Editing a minibinder against LptC

The target is the LPS export ABC transporter periplasmic protein LptC from a Saprospiraceae bacterium.

Target sequence: MLTLLVGLVSCQKEELRSGLSFEEIHLPDIQARKGQLSDENILATDSTGLVLEICEILLYRTNSGRYGKMKILSIDPADNYRLTVQAVTYQNDGTIFSEAESLEIRGTYTGDLDSMLESGPQNDFHWRRENETETSLDPRGSAVFAHY

Starting binder sequence: QTLREQFEEFYAENVGKAPSKFDVIKEFMLMAKANGASMVDIVYASDQVEPDASDDDKFWKVVKEVEASN

The predicted pose of the binder on its target:
Amino acid sequence: MLTLLVGLVSCQKEELRSGLSFEEIHLPDIQARKGQLSDENILATDSTGLVLEICEILLYRTNSGRYGKMKILSIDPADNYRLTVQAVTYQNDGTIFSEAESLEIRGTYTGDLDSMLESGPQNDFHWRRENETETSLDPRGSAVFAHY
Amino acid sequence: QTLREQFEEFYAENVGKAPSKFDVIKEFMLMAKANGASMVDIVYASDQVEPDASDDDKFWKVVKEVEASN
């Protein structure tokens, strides 16, 4: 039973927020918040546990200048802090350029949000393991992120 | 001695003696893999990912080449 709870928790928390759900957020909503996007590293875990919450939504602009959204589905300390996200990257006309229901990034690897690959051709973030308990999402190149 | 400490020692001794720092990194990764280290531990030990992306694709190309080798 314990192994099933992590995935289920992410969906329920999103429903309680006062903002838009992941499905309701589209390109205009992301662009409205472009001033909040930054290249600051986002602390995800530390010695106290998760800092970046399950269900949390991050908005982004990739190295190629495409806007998108990701939802944190899980971070697994027992599996090298493997990050699992749902993500959607939009074209400028608001149609979907790429998406993944479950993009998995191993701890220390990188994520490419245009190609939806672990360590693809043009990575937008480093899923950094600083030490035994600290992980962070570190923007790469010209990619920028914000908490929603 | 941790794998990261082994990398740091190897890198310091060998960088500048090869055409590219990525040749040195690849040599270490191949040796570590041959000695039974996992790819996650190897990447963690030898993490050369810089804050900007100027050489990022070269590092990950090396990782993929090492991961694919047998």

Every structure and outcome here is computed, not measured.

We begin with three edits to the binder: V43T and V49W in helix 3, and W60V in helix 5. The starting design has no reliable placement on the target, so we cannot say what the old residues touch. The predicted outcome for binding is a decline. The variant is equally hard to place, leaving no contacts to explain it.

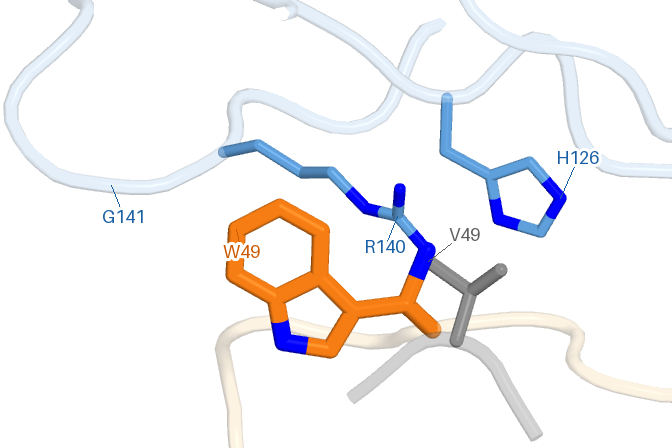
V49W with target His126, Arg140 and Gly141, the old side chain in gray, the new in orange and target residues in blue. Here and below, any dashes link polar atoms that lie close in one sampled model; the text counts only contacts that most of the models share.

Next, again from the start, come Y44F in helix 3 and D57G in helix 5, neither with known partners. Engagement with the target likely remains steady. The position is still uncertain, so this says little about either residue.

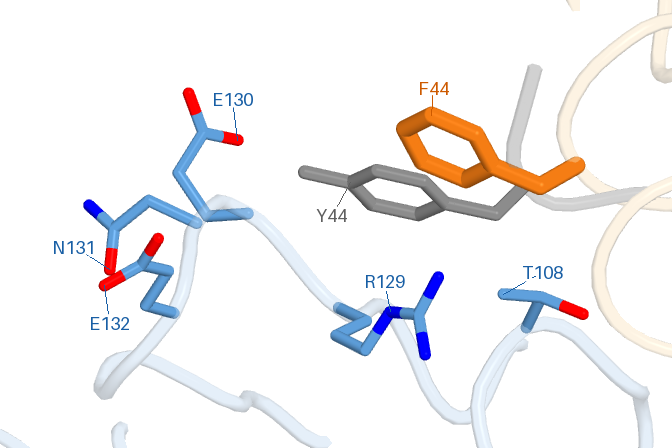
Y44F with target Thr108, Arg129 and Glu130.

Now Y44A removes that same ring, while D56W puts a large one in a loop. In the prediction, this variant underperforms the running best. With neither design docked convincingly, the cause stays open.

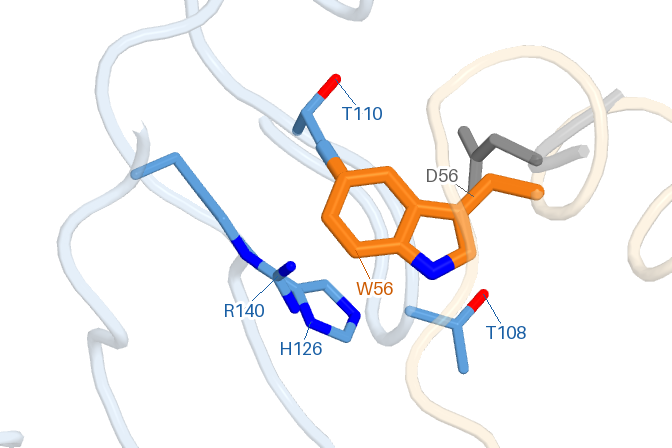
D56W in overlaid designs, with target Thr108, Thr110, His126 and Arg140.

The next step alters two acids with no assigned contacts, through D47L in helix 3 and E67D in helix 5. The variant is predicted to bind worse, and again offers no dependable structure to interpret.

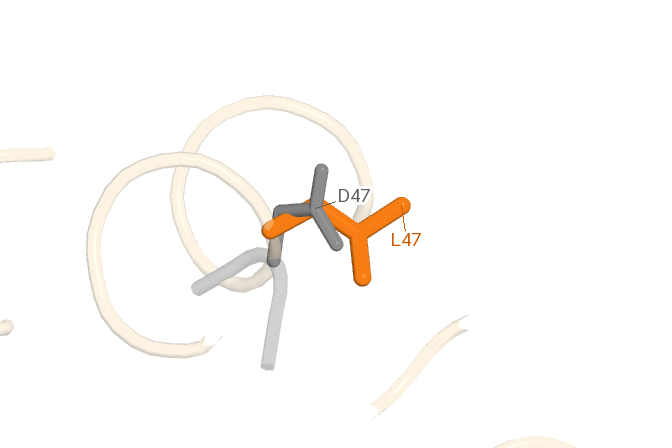
D47L in overlaid designs, with no target residue close enough to draw.

M39P and V40A change neighbors in helix 3, their partners also unknown. Predicted affinity goes down. Proline may disturb the helix, but the docking remains unresolved, and we keep the starting design.

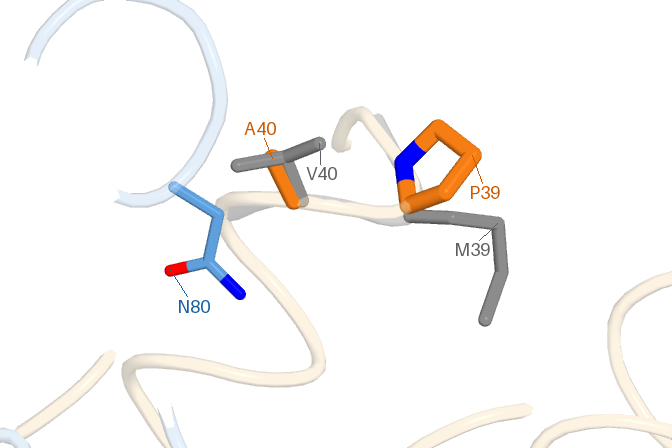
V40A and M39P in overlaid designs, with target Asn80.

We revisit the binder's Val40 with V40E, alongside D57E, still without contacts to guide us. The predicted outcome is a large improvement, and both edits enter the running best. Now we have an interface. Glu40 rests against target Asn80 and Arg106, while Glu57 hydrogen-bonds to target Asn123, including its backbone. An acid plausibly suits the arginine's neighborhood better than valine does, though the two edits share the credit.

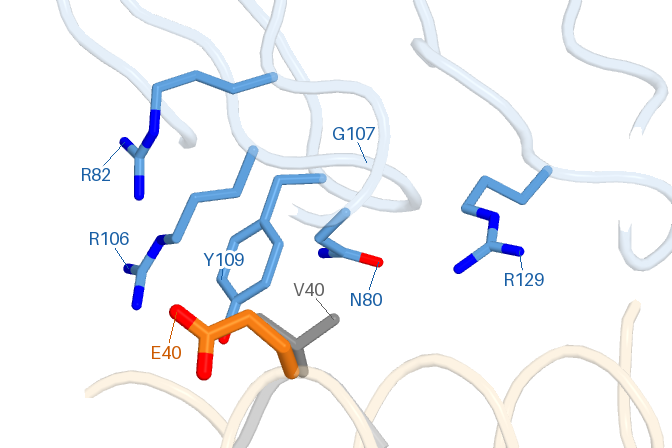
V40E with target Asn80, Arg82 and Arg106.

E40Q and D47Q turn two acids into amides. Besides Glu40's contacts, this involves Asp47, which lies against target Thr108 and forms a salt bridge with Arg128. Engagement likely fades sharply. The variant has no clear placement, perhaps because this arginine-rich surface favors negative charge at one or both positions.

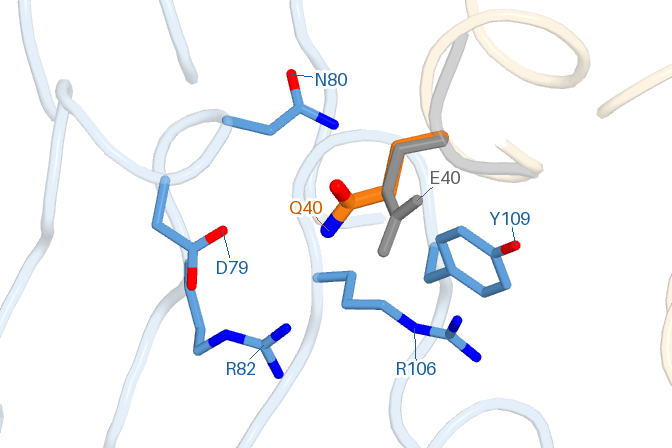
E40Q with target Asp79, Asn80, Arg82 and Arg106.

Then we have D55E in helix 4 and F59Y in helix 5. Asp55 leans on target Arg140 and forms a salt bridge with it, while Phe59 has no consistent contact. This variant is predicted to outperform the running best, and replaces it. Glu55 still leans on Arg140 but loses the salt bridge, and Tyr59 makes no lasting contact. The contacts do not explain the gain.

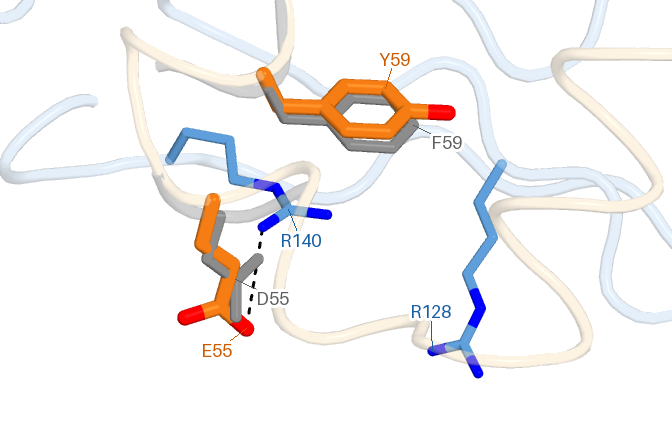
D55E and F59Y with target Arg128 and Arg140.

Consider V43G, Y44H and E67R together. The binder's Val43 sits against target Thr108 and Tyr109, its Tyr44 against Arg129, and its Glu67 forms a salt bridge with Arg106. The variant is expected to bind far worse, and cannot be placed reliably. Glycine removes packing and can loosen a helix, histidine offers a smaller ring, and arginine would face a like charge. Any of these could contribute.

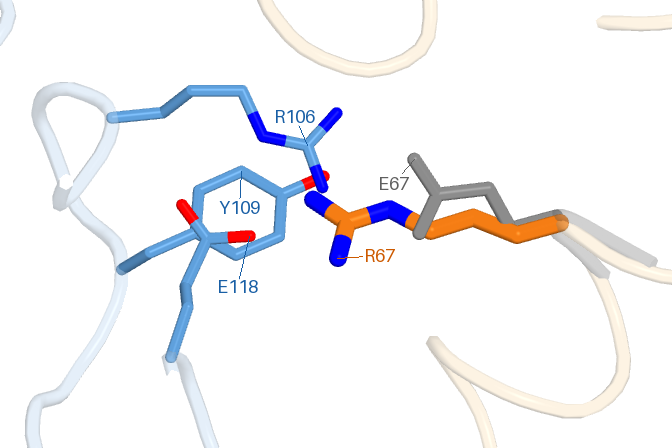
E67R overlaid on the earlier complex, with target Arg106, Tyr109 and Glu118.

Q48N and E67V follow. In helix 3, Gln48 hydrogen-bonds to the backbone of target Arg129 and Glu130, and Glu67 pairs with Arg106. Predicted affinity goes down steeply, and the docking becomes uncertain. Asparagine may be too short to reach that backbone, and valine cannot form a salt bridge.

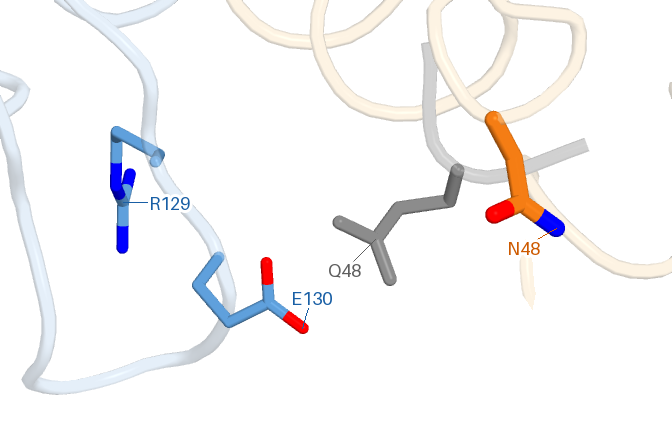
Q48N overlaid on the earlier complex, with target Arg129 and Glu130.

This step combines Y44N, S54A and W60Y. Tyr44 lies along target Arg129, Ser54 in helix 4 hydrogen-bonds to Arg140, and Trp60 covers Tyr109, Thr110 and Ser119. The predicted outcome is a large decline, with no trustworthy placement. The likely costs are less packing surface at two sites and a missing hydroxyl at the third.

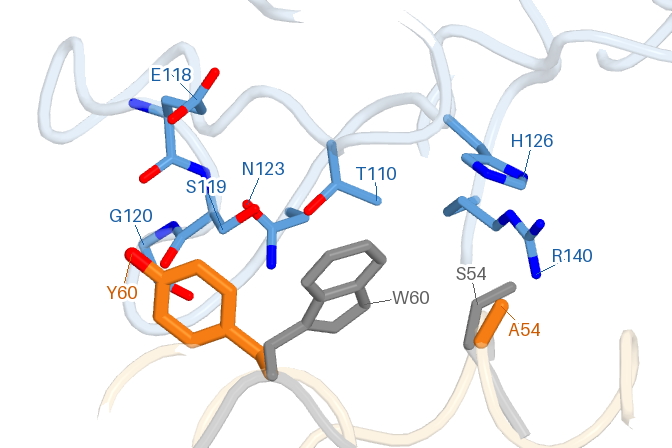
W60Y and S54A overlaid on the earlier complex, with target Thr110, Ser119 and Arg140.

W60Y appears again, now with E40D and D47Y. Trp60 has the same partners, Asp47 touches target Thr108, and Glu40 by now adds a salt bridge to its packing on Arg106, beside Asn80. Engagement likely fades greatly. Yet Asp40 keeps that salt bridge and hydrogen-bonds to Asn80, albeit near the like-charged target Asp79. Tyr47 meets Thr108, His126 and Arg128, and Tyr60 keeps tryptophan's partners while hydrogen-bonding to the Thr108 backbone. Elsewhere, the binder's Gln48 loses its backbone hydrogen bonds and Glu55 leaves Arg140. So the new contacts may come at the expense of the wider fit.

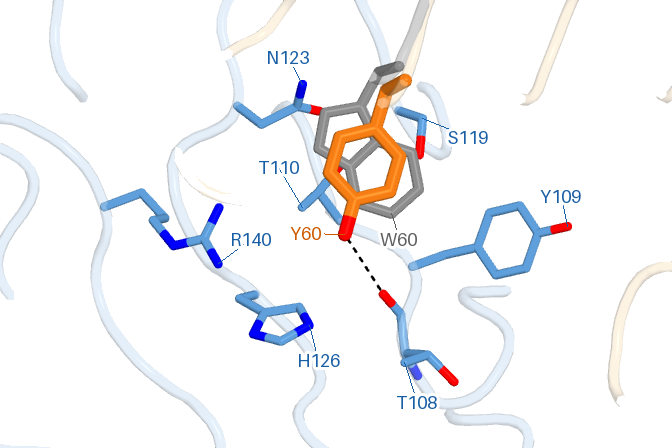
W60Y with target Thr108, Tyr109, Thr110 and Ser119.

Take E55Q with W60H, where Glu55 rests on target Arg140 and Trp60 on Tyr109, Thr110 and Ser119. In the prediction, this variant falls far short of the running best and has no settled position. Losing charge beside an arginine could matter, as could swapping a broad ring system for a small polar one.

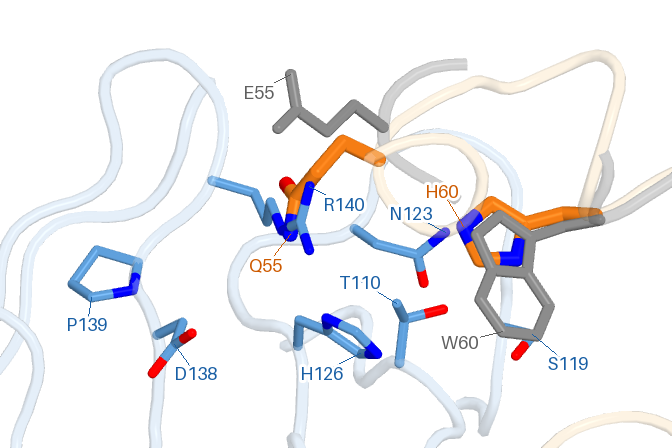
W60H and E55Q overlaid on the earlier complex, with target Thr110, Ser119 and Arg140.

Now come M39I and A45V in helix 3, with K61E in helix 5. Met39 only grazes target Arg106 and Tyr109, and the other two have no regular contact. The variant is predicted to bind better and becomes the running best. The new residues are just as peripheral, but the binder's Glu40 gains a salt bridge with target Arg82, while also nearing Asp79. The benefit may be indirect, and we cannot assign it to one edit.

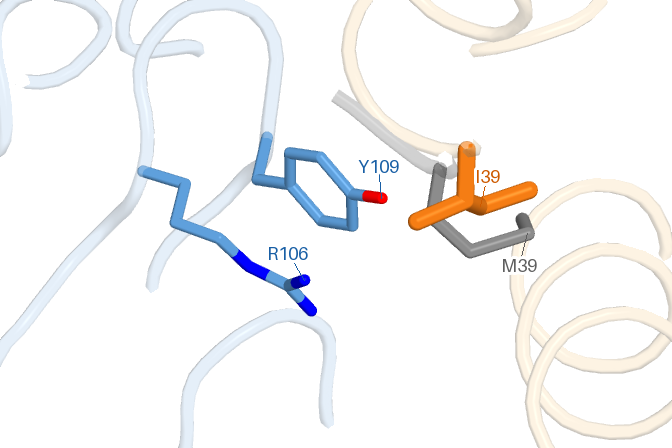
M39I with target Arg106 and Tyr109.

V43Y and Y44D alter the residues lying against target Thr108 and Tyr109, and against Arg129, respectively. Predicted affinity goes down a long way, and no clear docking survives. Tyrosine may crowd the space valine fills, and aspartate, despite its complementary charge, lacks a ring to lay along the arginine.

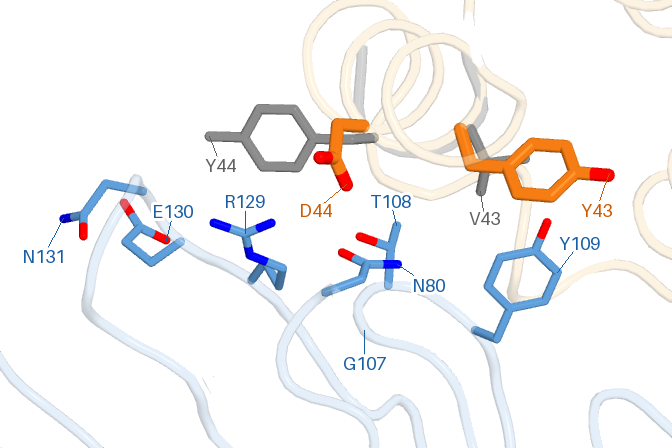
Y44D and V43Y overlaid on the earlier complex, with target Thr108, Tyr109 and Arg129.

With D47N and W60Q, amides replace the acid touching target Thr108 and the rings covering Tyr109, Thr110 and Ser119. The predicted outcome is a large decline, and the placement is unreliable. Reduced packing at position 60 is a plausible cause, although the lost charge could also count.

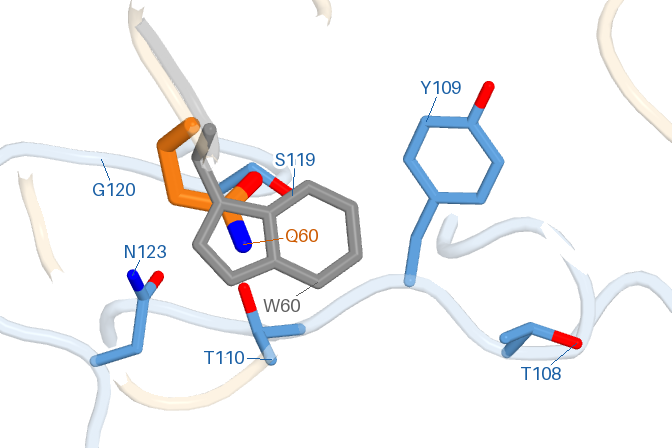
W60Q overlaid on the earlier complex, with target Tyr109, Thr110 and Ser119.

We turn to E40R, Y44I and D47Q. Glu40 bridges target Arg82 and Arg106 and hydrogen-bonds to Asn80, Tyr44 lies on Arg129, and Asp47 on Thr108. Engagement likely fades sharply. The binder docks differently: Arg40 pairs with target Glu130 near the like-charged Arg128, Ile44 touches Arg128, and Gln47 touches Thr108 and hydrogen-bonds to His126 and the Arg129 backbone. Charge reversal probably disfavors the original site for residue 40.

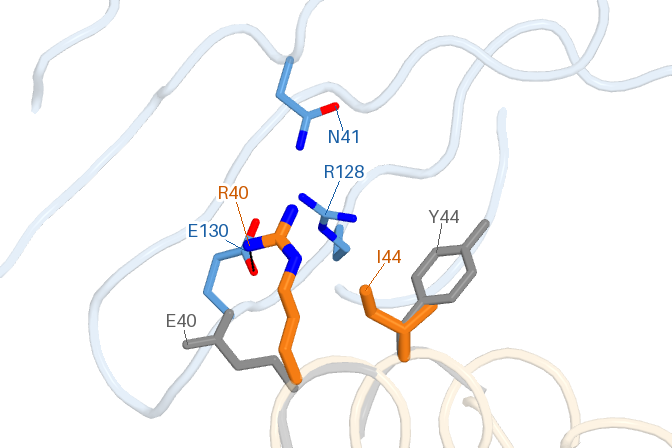
E40R and Y44I in overlaid designs, with target Asn41, Arg128 and Glu130.

The best design overall carries M39I, V40E, A45V, D55E, D57E, F59Y and K61E. It is predicted to bind far better than the start, with a confidently modelled interface.

Final binder sequence: QTLREQFEEFYAENVGKAPSKFDVIKEFMLMAKANGASIEDIVYVSDQVEPDASEDEKYWEVVKEVEASN

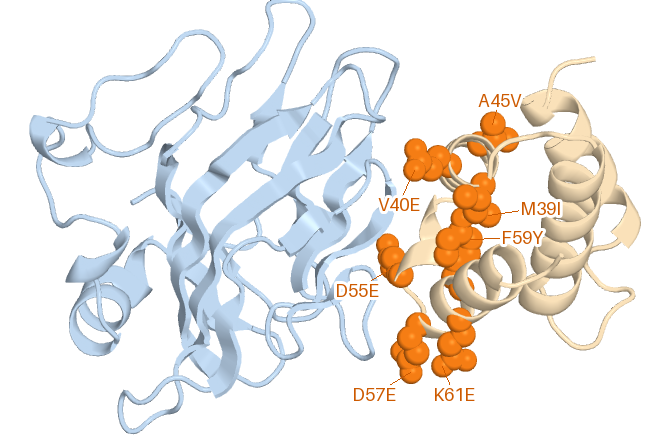
The final complex, with the target pale blue, the binder pale orange and side chains that differ from the start as orange spheres.

So what does this target want? The predictions favor acids facing its arginines: binder Glu40 between Arg82 and Arg106, Glu67 pairing with Arg106 and hydrogen-bonding to Tyr109, and Glu55 against Arg140. They favor hydrophobic packing around target Tyr109, from compact Val43 and Val63 and broad Trp60, along with Tyr44's ring on Arg129 and Asp47 on Thr108. Polar side chains complete the fit, with Gln48 reaching the backbone of target Arg129 and Glu130, Ser54 bonding to Arg140, and Lys64 to the Ser119 backbone. Glu57 arrives with the large gain but has no clear contact in the final model.

The predictions argue against neutralizing or reversing the interface acids, shortening Glu40 or Gln48, shrinking Trp60 or Tyr44, and greatly resizing Val43. Since every step combines edits, these preferences are inferences, and no single residue's contribution is isolated.